# Shaping a minibinder against a TetR family regulator

The target was a *Streptomyces* protein containing the C-terminal domain of a TetR family transcriptional regulator. Its site was largely helical, with aromatic and aliphatic side chains lying among charged ones.

Target sequence: MQADDPVEAIDAFFALWRDRLVESGFRSGCPIVAVAVETNDEAPQLARSAATVFARWQEALAALFVRHGLPEERGKRLSAFIIAAVEGAVIMCRAEQSTAPLEATATEIHDLLAYTLRDRPGTGHPPQL

Starting binder, 67 residues: SDEEIKETLKKYKDSPAGQRLADDVIPAVIFMVKSGTADKKDAEEYKKFLEEAGYDEEADELIEKLS

Predicted structure:
Amino acid sequence: MQADDPVEAIDAFFALWRDRLVESGFRSGCPIVAVAVETNDEAPQLARSAATVFARWQEALAALFVRHGLPEERGKRLSAFIIAAVEGAVIMCRAEQSTAPLEATATEIHDLLAYTLRDRPGTGHPPQL
Amino acid sequence: SDEEIKETLKKYKDSPAGQRLADDVIPAVIFMVKSGTADKKDAEEYKKFLEEAGYDEEADELIEKLS
Repeated sequence: MQADDPVEAIDAFFALWRDRLVESGFRSGCPIVAVAVETNDEAPQLARSAATVFARWQEALAALFVRHGLPEERGKRLSAFIIAAVEGAVIMCRAEQSTAPLEATATEIHDLLAYTLRDRPGTGHPPQL
Repeated sequence: SDEEIKETLKKYKDSPAGQRLADDVIPAVIFMVKSGTADKKDAEEYKKFLEEAGYDEEADELIEKLS
């Protein structure tokens, strides 16, 4: 299964976000800040739904990393980190009206993954800690 | 659950909160299919739901990015 390089998959994922930001015109304003201060039932339902999306996303990322040799717990932590980094970078991109924060984040994640996975031939062994 | 996500997307259609949730769902579904952790049948179910709930641009994007 040599075609599914995790570094390439993550690069494509960041590119997907970049394209969506540009195509949407960086949707100005952040109504989430206004919603975050509300105390009605809307926020709990939205929070549960967002958490479900993030959990599914983390599982998919972790499965990819485990298939390429990371221990399960390391894969889970790395997946959570990447999702947090993407979400934070997207917020910054919207505020700055620029893809620069996402591009910087993608570069750092690329380098981290390339280093972390450098000794893995696609069916490789877990890294030493 | 997927059903809770779909219910929330429909309930908050035309609001900033609904659009933010959709902005997280679409890339997640695309990634799950391309990474092999979900199949295209799952994506087709989301496409149909998005169309029924009025997220037509998002439904089109999902199909385009998975073609």

All structures and binding outcomes here were computational predictions, and none was measured. Each design was compared with its parent, the best binder up to that point. Mutated residues always belong to the binder, and the partners they touched belong to the target.

## Helix 2 and its flanking helices

The first design carried K11A/R20Q/K34R. Lys11 had hydrogen-bonded to target Gln45, binder Arg20 had grazed Glu87, and Lys34 had lacked a steady partner. The change seemed to do nothing for predicted binding, and the parent stayed. Gln20 settled against target Cys30 and Val35 while Ala11 lost the hydrogen bond, so gains and losses may have cancelled.

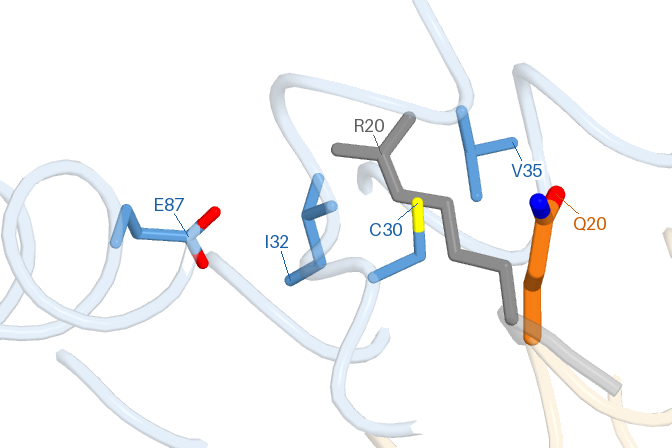
R20Q is shown with the old side chain gray, the new one orange, and target Cys30, Ile32, Val35 and Glu87 blue. Each close-up shows one of several predicted models, with close polar atoms joined by dashes; the text follows the consensus of the predictions, so the two can differ.

D2R/P27T/E61D altered two acids, paired with target Arg56 and Arg20 respectively, and a proline resting on Phe13, Trp17 and Arg20. Against the target, this variant was predicted to perform worse than the parent. Asp61 kept its salt bridge, but Arg2 had no steady partner and Thr27 lay against Phe13 and Trp57. Charge reversal or a polar group among aromatics could have been responsible.

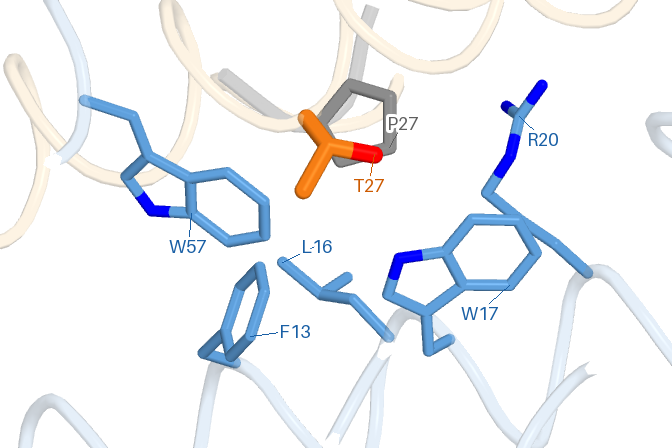
P27T is shown with target Phe13, Trp17, Arg20 and Trp57.

In E4R/Y12L/A22G/E61F, Glu4 had paired with target Arg48, Tyr12 had covered Glu42 and Leu46, and Glu61 had paired with Arg20, which Ala22 brushed. The mutations made predicted binding far worse. No reliable pose emerged, though removing both acids was a plausible cause.

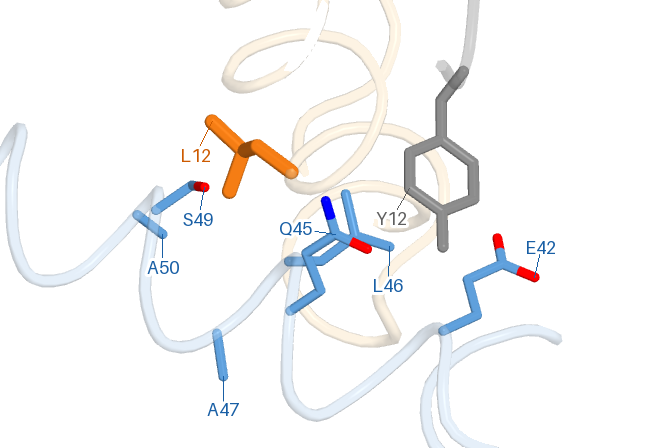
Y12L is laid onto the parent's pose near target Glu42, Gln45 and Leu46.

I5V/K11G/D24N changed Ile5, against target Thr52 and Val53, Lys11, bonded to Gln45, and Asp24, against Phe54 and near Glu87. The change seemed to hurt predicted binding greatly. The binder could not be placed reliably, so any benefit of removing a negative charge beside Glu87 went unseen.

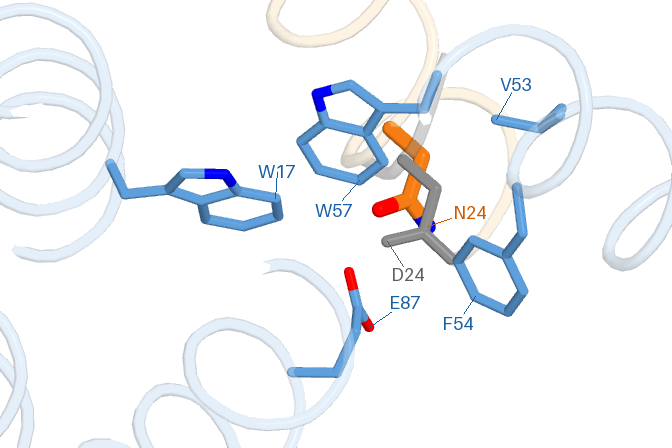
D24N is overlaid on the parent's pose beside target Trp17, Phe54 and Glu87.

E7D/L21V/D24H replaced Asp24 again, along with Glu7, which had skimmed target Gln45, and Leu21, which had rested on Ser49. The variant performed far worse than the parent in the prediction. Its placement was uncertain, but histidine may have crowded the site, and valine generally suits helices less than leucine.

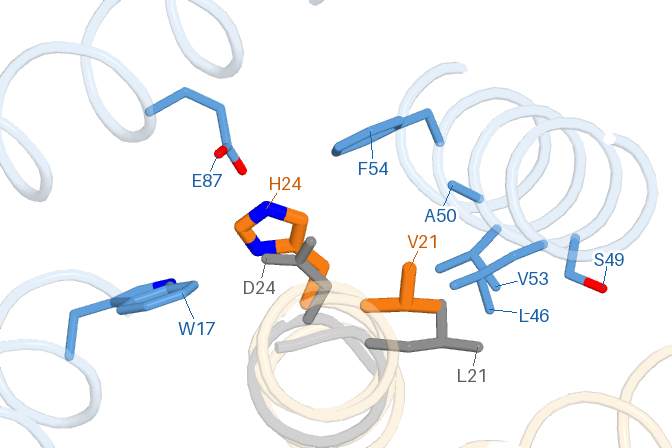
D24H and L21V appear with target Trp17, Ser49, Phe54 and Glu87.

Y12Q/A17S/D23N/E61R altered two residues lying on target Leu46 and two acids paired with Arg20. Asp23 had also reached Arg27 and Arg94. These mutations left modelled binding far weaker, with no dependable pose. Neutralizing one acid and reversing the other probably suited the arginines poorly.

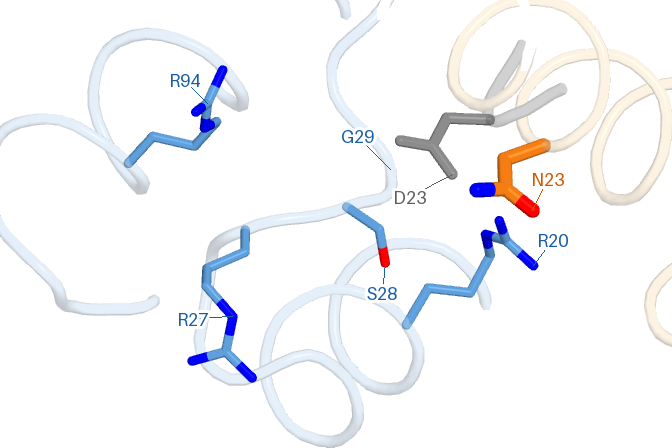
D23N is drawn with target Arg20, Arg27 and Arg94.

## Around the target's aromatic patch

In A28P/E61Q/K65Q, the old residues had touched target Trp57, Arg20 and Leu16, respectively. The change appeared to hurt predicted binding. Pro28 still met Trp57, but both glutamines only brushed their partners. The lost salt bridge and a proline straining helix 2 were likely costs.

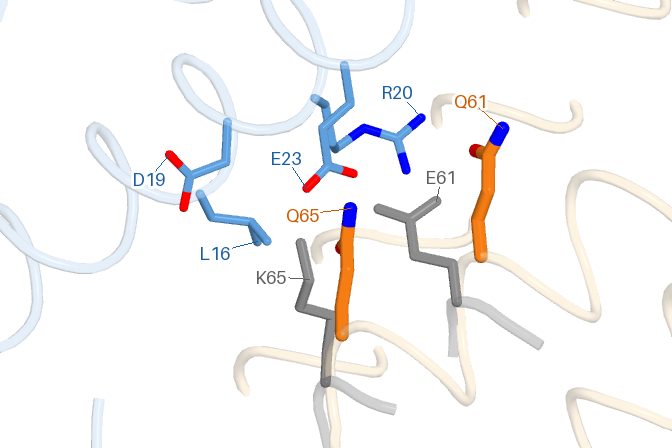
E61Q and K65Q are shown with target Leu16, Asp19, Arg20 and Glu23.

R20Q/A28V/K34R/S35T combined two mutations from the first design with changes at Ala28, against target Trp57, and Ser35, linked to Arg67 by a backbone hydrogen bond. This variant was predicted to outperform the parent and replaced it. Val28 reached both Val53 and Trp57, Arg34 bonded backbone to backbone with Ala3, and Thr35 kept the Arg67 link. Gln20 made only light contacts, while binder Phe31 gained Trp57. Fuller hydrophobic packing may have helped, though no mutation was isolated.

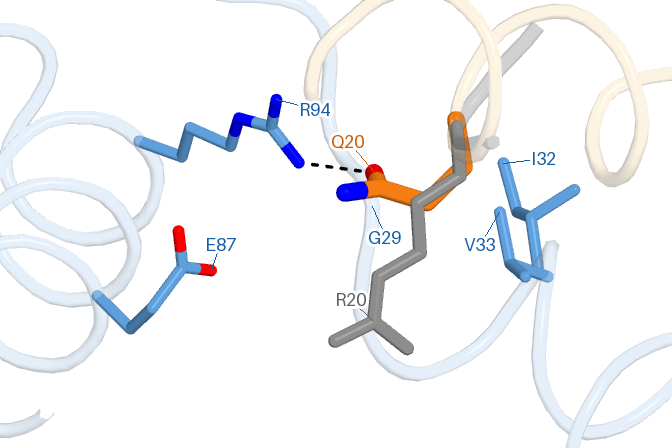
R20Q appears beside target Gly29, Val33, Glu87 and Arg94.

Q19I/F31K/R34K/E61Q changed Phe31, nestled among target Ala9, Ile10, Phe13, Trp57, Ala60 and Leu61. Gln19 had lacked a partner, while Arg34 and Glu61 had held Ala3 and Arg20. The mutations made expected binding far worse and left the pose unresolved. Burying lysine's charge in that nonpolar pocket would probably have been costly.

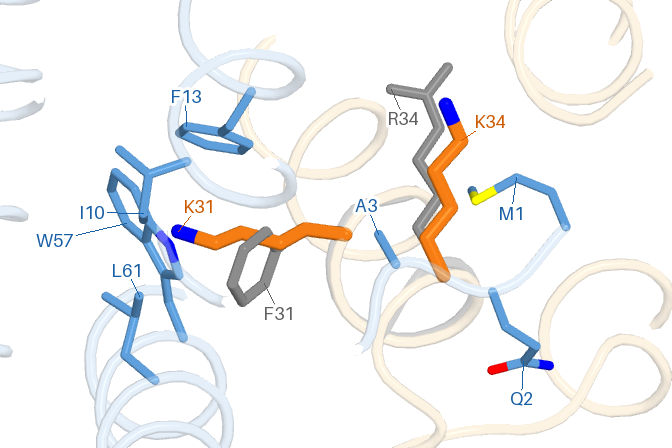
F31K and R34K are laid onto the parent's pose near target Ala3, Phe13, Trp57 and Leu61.

## Helices 1 and 2 along the target

In E4M/I5L/Y12S/A22D, Glu4 had held target Arg48, Ile5 had met Thr52 and Val53, and Tyr12 had covered Leu46 and bonded to Glu42's backbone. Ala22 had no steady contact. The change seemed to hurt modelled binding badly. Met4 and Asp22 found no partner, Leu5 kept only Val53, and Ser12 scarcely reached Leu46, suggesting that helix 1 had loosened.

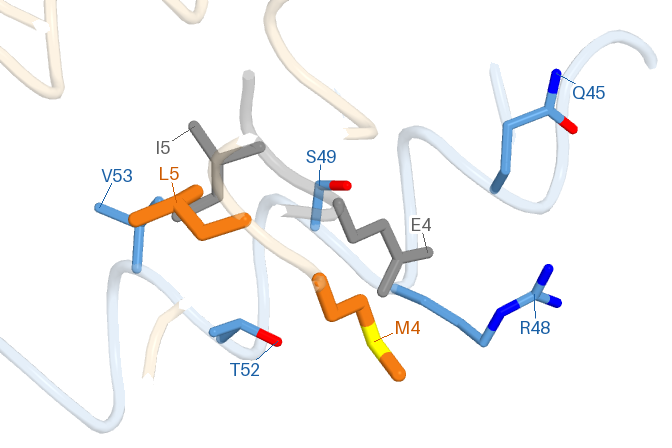
I5L and E4M are drawn with target Arg48, Thr52 and Val53.

Y12L/Q19R/L21I/V25A replaced the same tyrosine, the unengaged Gln19, Leu21 on target Ser49, and Val25 at the edge of Val53. Against the target, the variant's predicted performance fell far below the parent's. No trustworthy pose explained this, although leucine could not have made tyrosine's hydrogen bond.

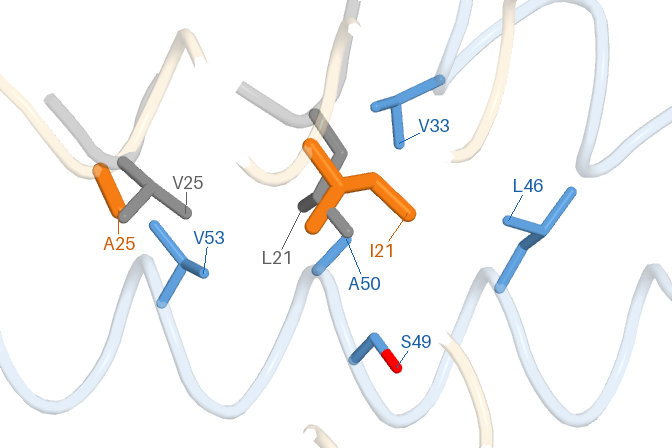
L21I and V25A appear with target Leu46, Ser49 and Val53.

Q20D/D24E/F31W/R34Q changed Gln20, lightly touching target Gly29, Val33 and Arg94, Asp24 near Glu87, Phe31 in its pocket, and Arg34 on Ala3. These mutations made computed binding far worse. Trp31 added Leu64 and a bond to Ala9's backbone, Asp20 met Cys30, and Glu24 met Trp17. However, Gln34 lost the backbone bond and binder Val28 left Val53, so the larger side chains may have displaced their neighbors.

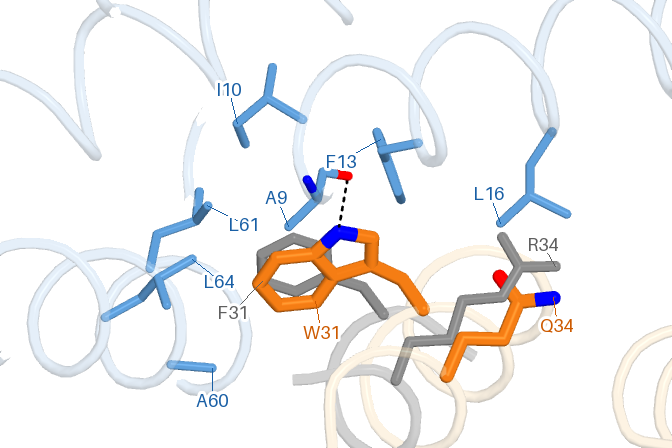
F31W and R34Q are shown with target Ala9, Phe13, Leu16 and Leu64.

E4L/E7D/A22G/F31E altered Glu4 on target Arg48, Glu7 near Gln45, the unengaged Ala22 and the pocket residue Phe31. The change seemed to hurt predicted binding severely. No reliable pose remained, but a charge in the pocket and a missing salt bridge were plausible causes.

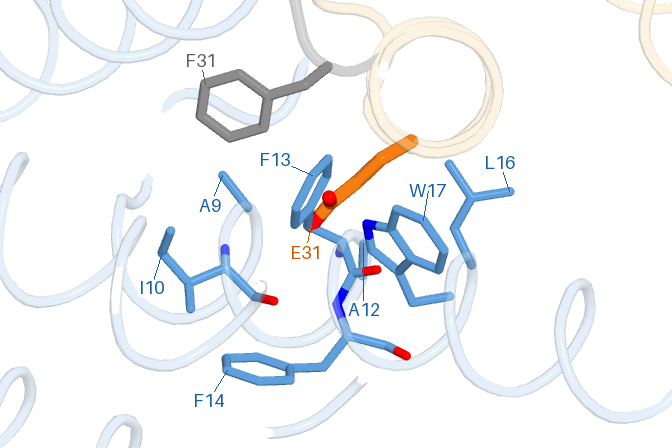
F31E is overlaid on the parent's pose beside target Ala9, Ile10 and Phe13.

In E4K/K11Y/Y12N, Glu4 had paired with target Arg48, Lys11 had brushed Glu42 and Gln45, and Tyr12 had held Glu42 and Leu46. The variant was predicted to perform far worse than the parent. Lys4 lost the salt bridge, Tyr11 only grazed Gln45, and Asn12 had no steady partner. A ring at position 11 apparently could not offset these losses.

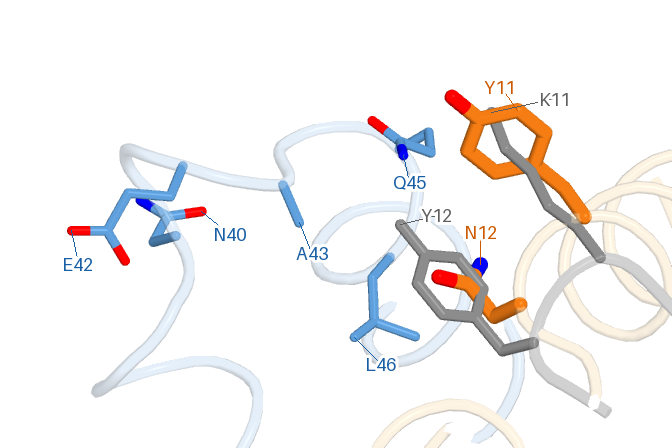
Y12N and K11Y are drawn with target Glu42, Gln45 and Leu46.

## The arginine cluster and the rim

Q20N/I26V/E61K changed the lightly engaged Gln20 and two neighbors of target Arg20: Ile26, which had brushed it, and Glu61, which had paired with it. The mutations made predicted binding worse. Asn20 met Cys30 and Ile32, while binder Lys61 and Lys65 paired with Glu23 and Asp19. The new salt bridges may have been poor substitutes for the one to Arg20.

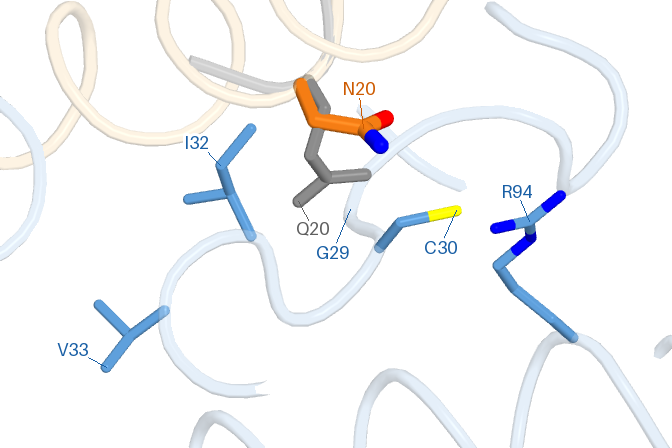
Q20N appears with target Gly29, Cys30 and Ile32.

In I26V/T37N/F49M, Ile26 had skimmed target Arg20, loop residue Thr37 had rested on Ala60, and Phe49 in helix 3 had no steady partner. The change seemed to help predicted binding, and this design became the parent. Val26 packed against Arg20, Asn37 stayed on Ala60, and binder Tyr46 gained a hydrogen bond to Arg56. Met49 remained unengaged, so any contribution from it was probably indirect.

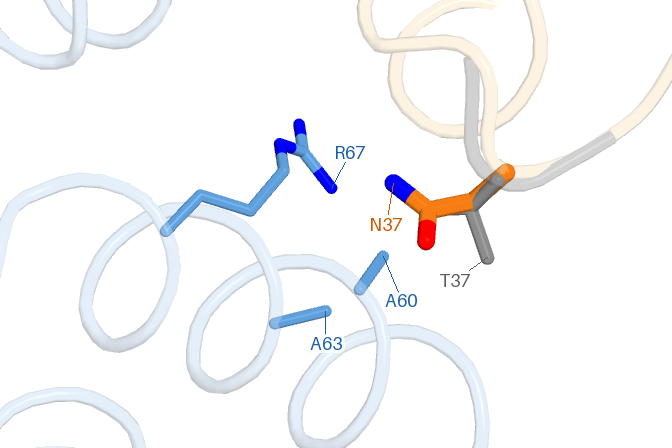
T37N is shown with target Ala60, Ala63 and Arg67.

S1G/I5V/E7D/E57K changed Ser1, grazing target Thr52 and Arg56, Ile5, now on Ser49 and Thr52, Glu7, grazing Gln45, and the unengaged Glu57. The variant performed better than the parent in the prediction and was carried forward. The mutated positions kept their contacts, leaving the cause unclear. Elsewhere, binder Gln20 bonded to Cys30's backbone and binder Met32 met Arg56, perhaps reflecting a small shift in seating.

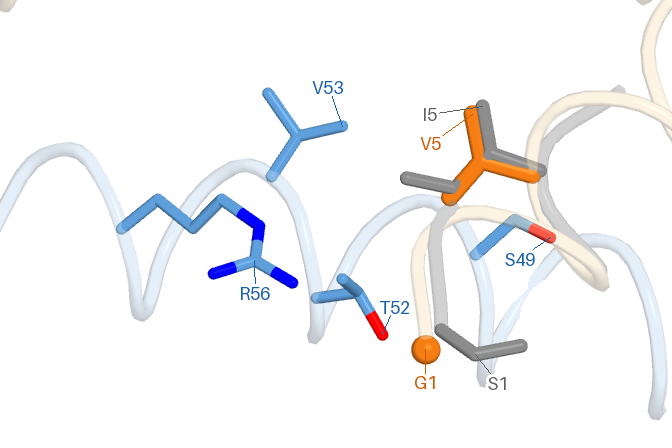
I5V and S1G are drawn with target Ser49, Thr52, Val53 and Arg56.

In E4K/Q20E/D23E/E61D, Glu4 had held target Arg48, Gln20 had met Cys30 and Ile32, Asp23 had bridged Arg20, Arg27 and Arg94, and Glu61 had paired with Arg20. The mutations made expected binding far worse. Glu23 bonded to Ser28, but all these salt bridges vanished, as did the Cys30 bond. Acids apparently needed the right reach as well as the right charge.

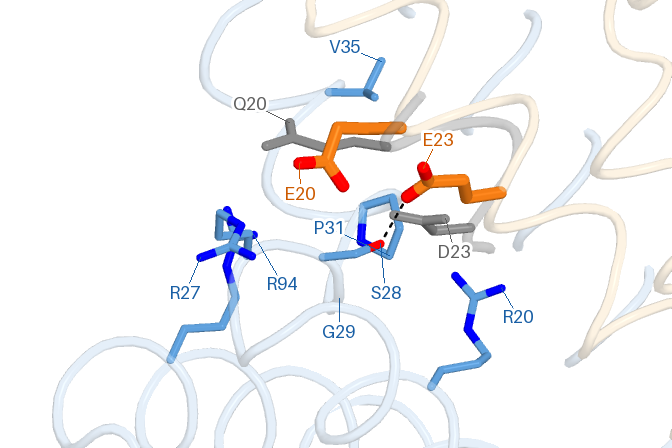
Q20E and D23E appear with target Arg20, Arg27, Ser28 and Arg94.

## The whole interface

The best design combined R20Q/A28V/K34R/S35T, I26V/T37N/F49M and S1G/I5V/E7D/E57K, and was predicted to bind far better than the start, with a confidently modelled interface.

Final sequence: GDEEVKDTLKKYKDSPAGQQLADDVVPVVIFMVRTGNADKKDAEEYKKMLEEAGYDKEADELIEKLS

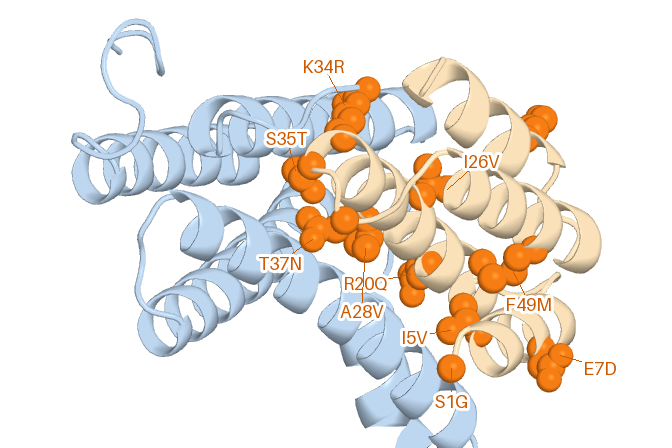
The final complex is shown with the target pale blue, the binder pale orange, and side chains differing from the start as orange spheres.

Because mutations always came in groups, preferences at single positions remained inferences. The predictions favored a nonpolar face on binder helix 2, with Pro27, Val28 and Phe31 covering the patch around target Phe13 and Trp57. Around it, they favored acids facing target arginines: Asp2 for Arg56, Glu4 for Arg48, Asp23 for the Arg20, Arg27 and Arg94 cluster, and Glu61 for Arg20. They also favored the aromatic Tyr12 over target Leu46, and neutral amides at binder positions 20 and 37, which bonded to the target's backbone in the final model.

The predictions disfavored designs that put charge or extra bulk at binder position 31, shrank Tyr12, or neutralized, reversed or resized the salt-bridging acids. They also favored keeping binder Asp24: despite its closeness to target Glu87, every design that replaced it was predicted to bind far worse.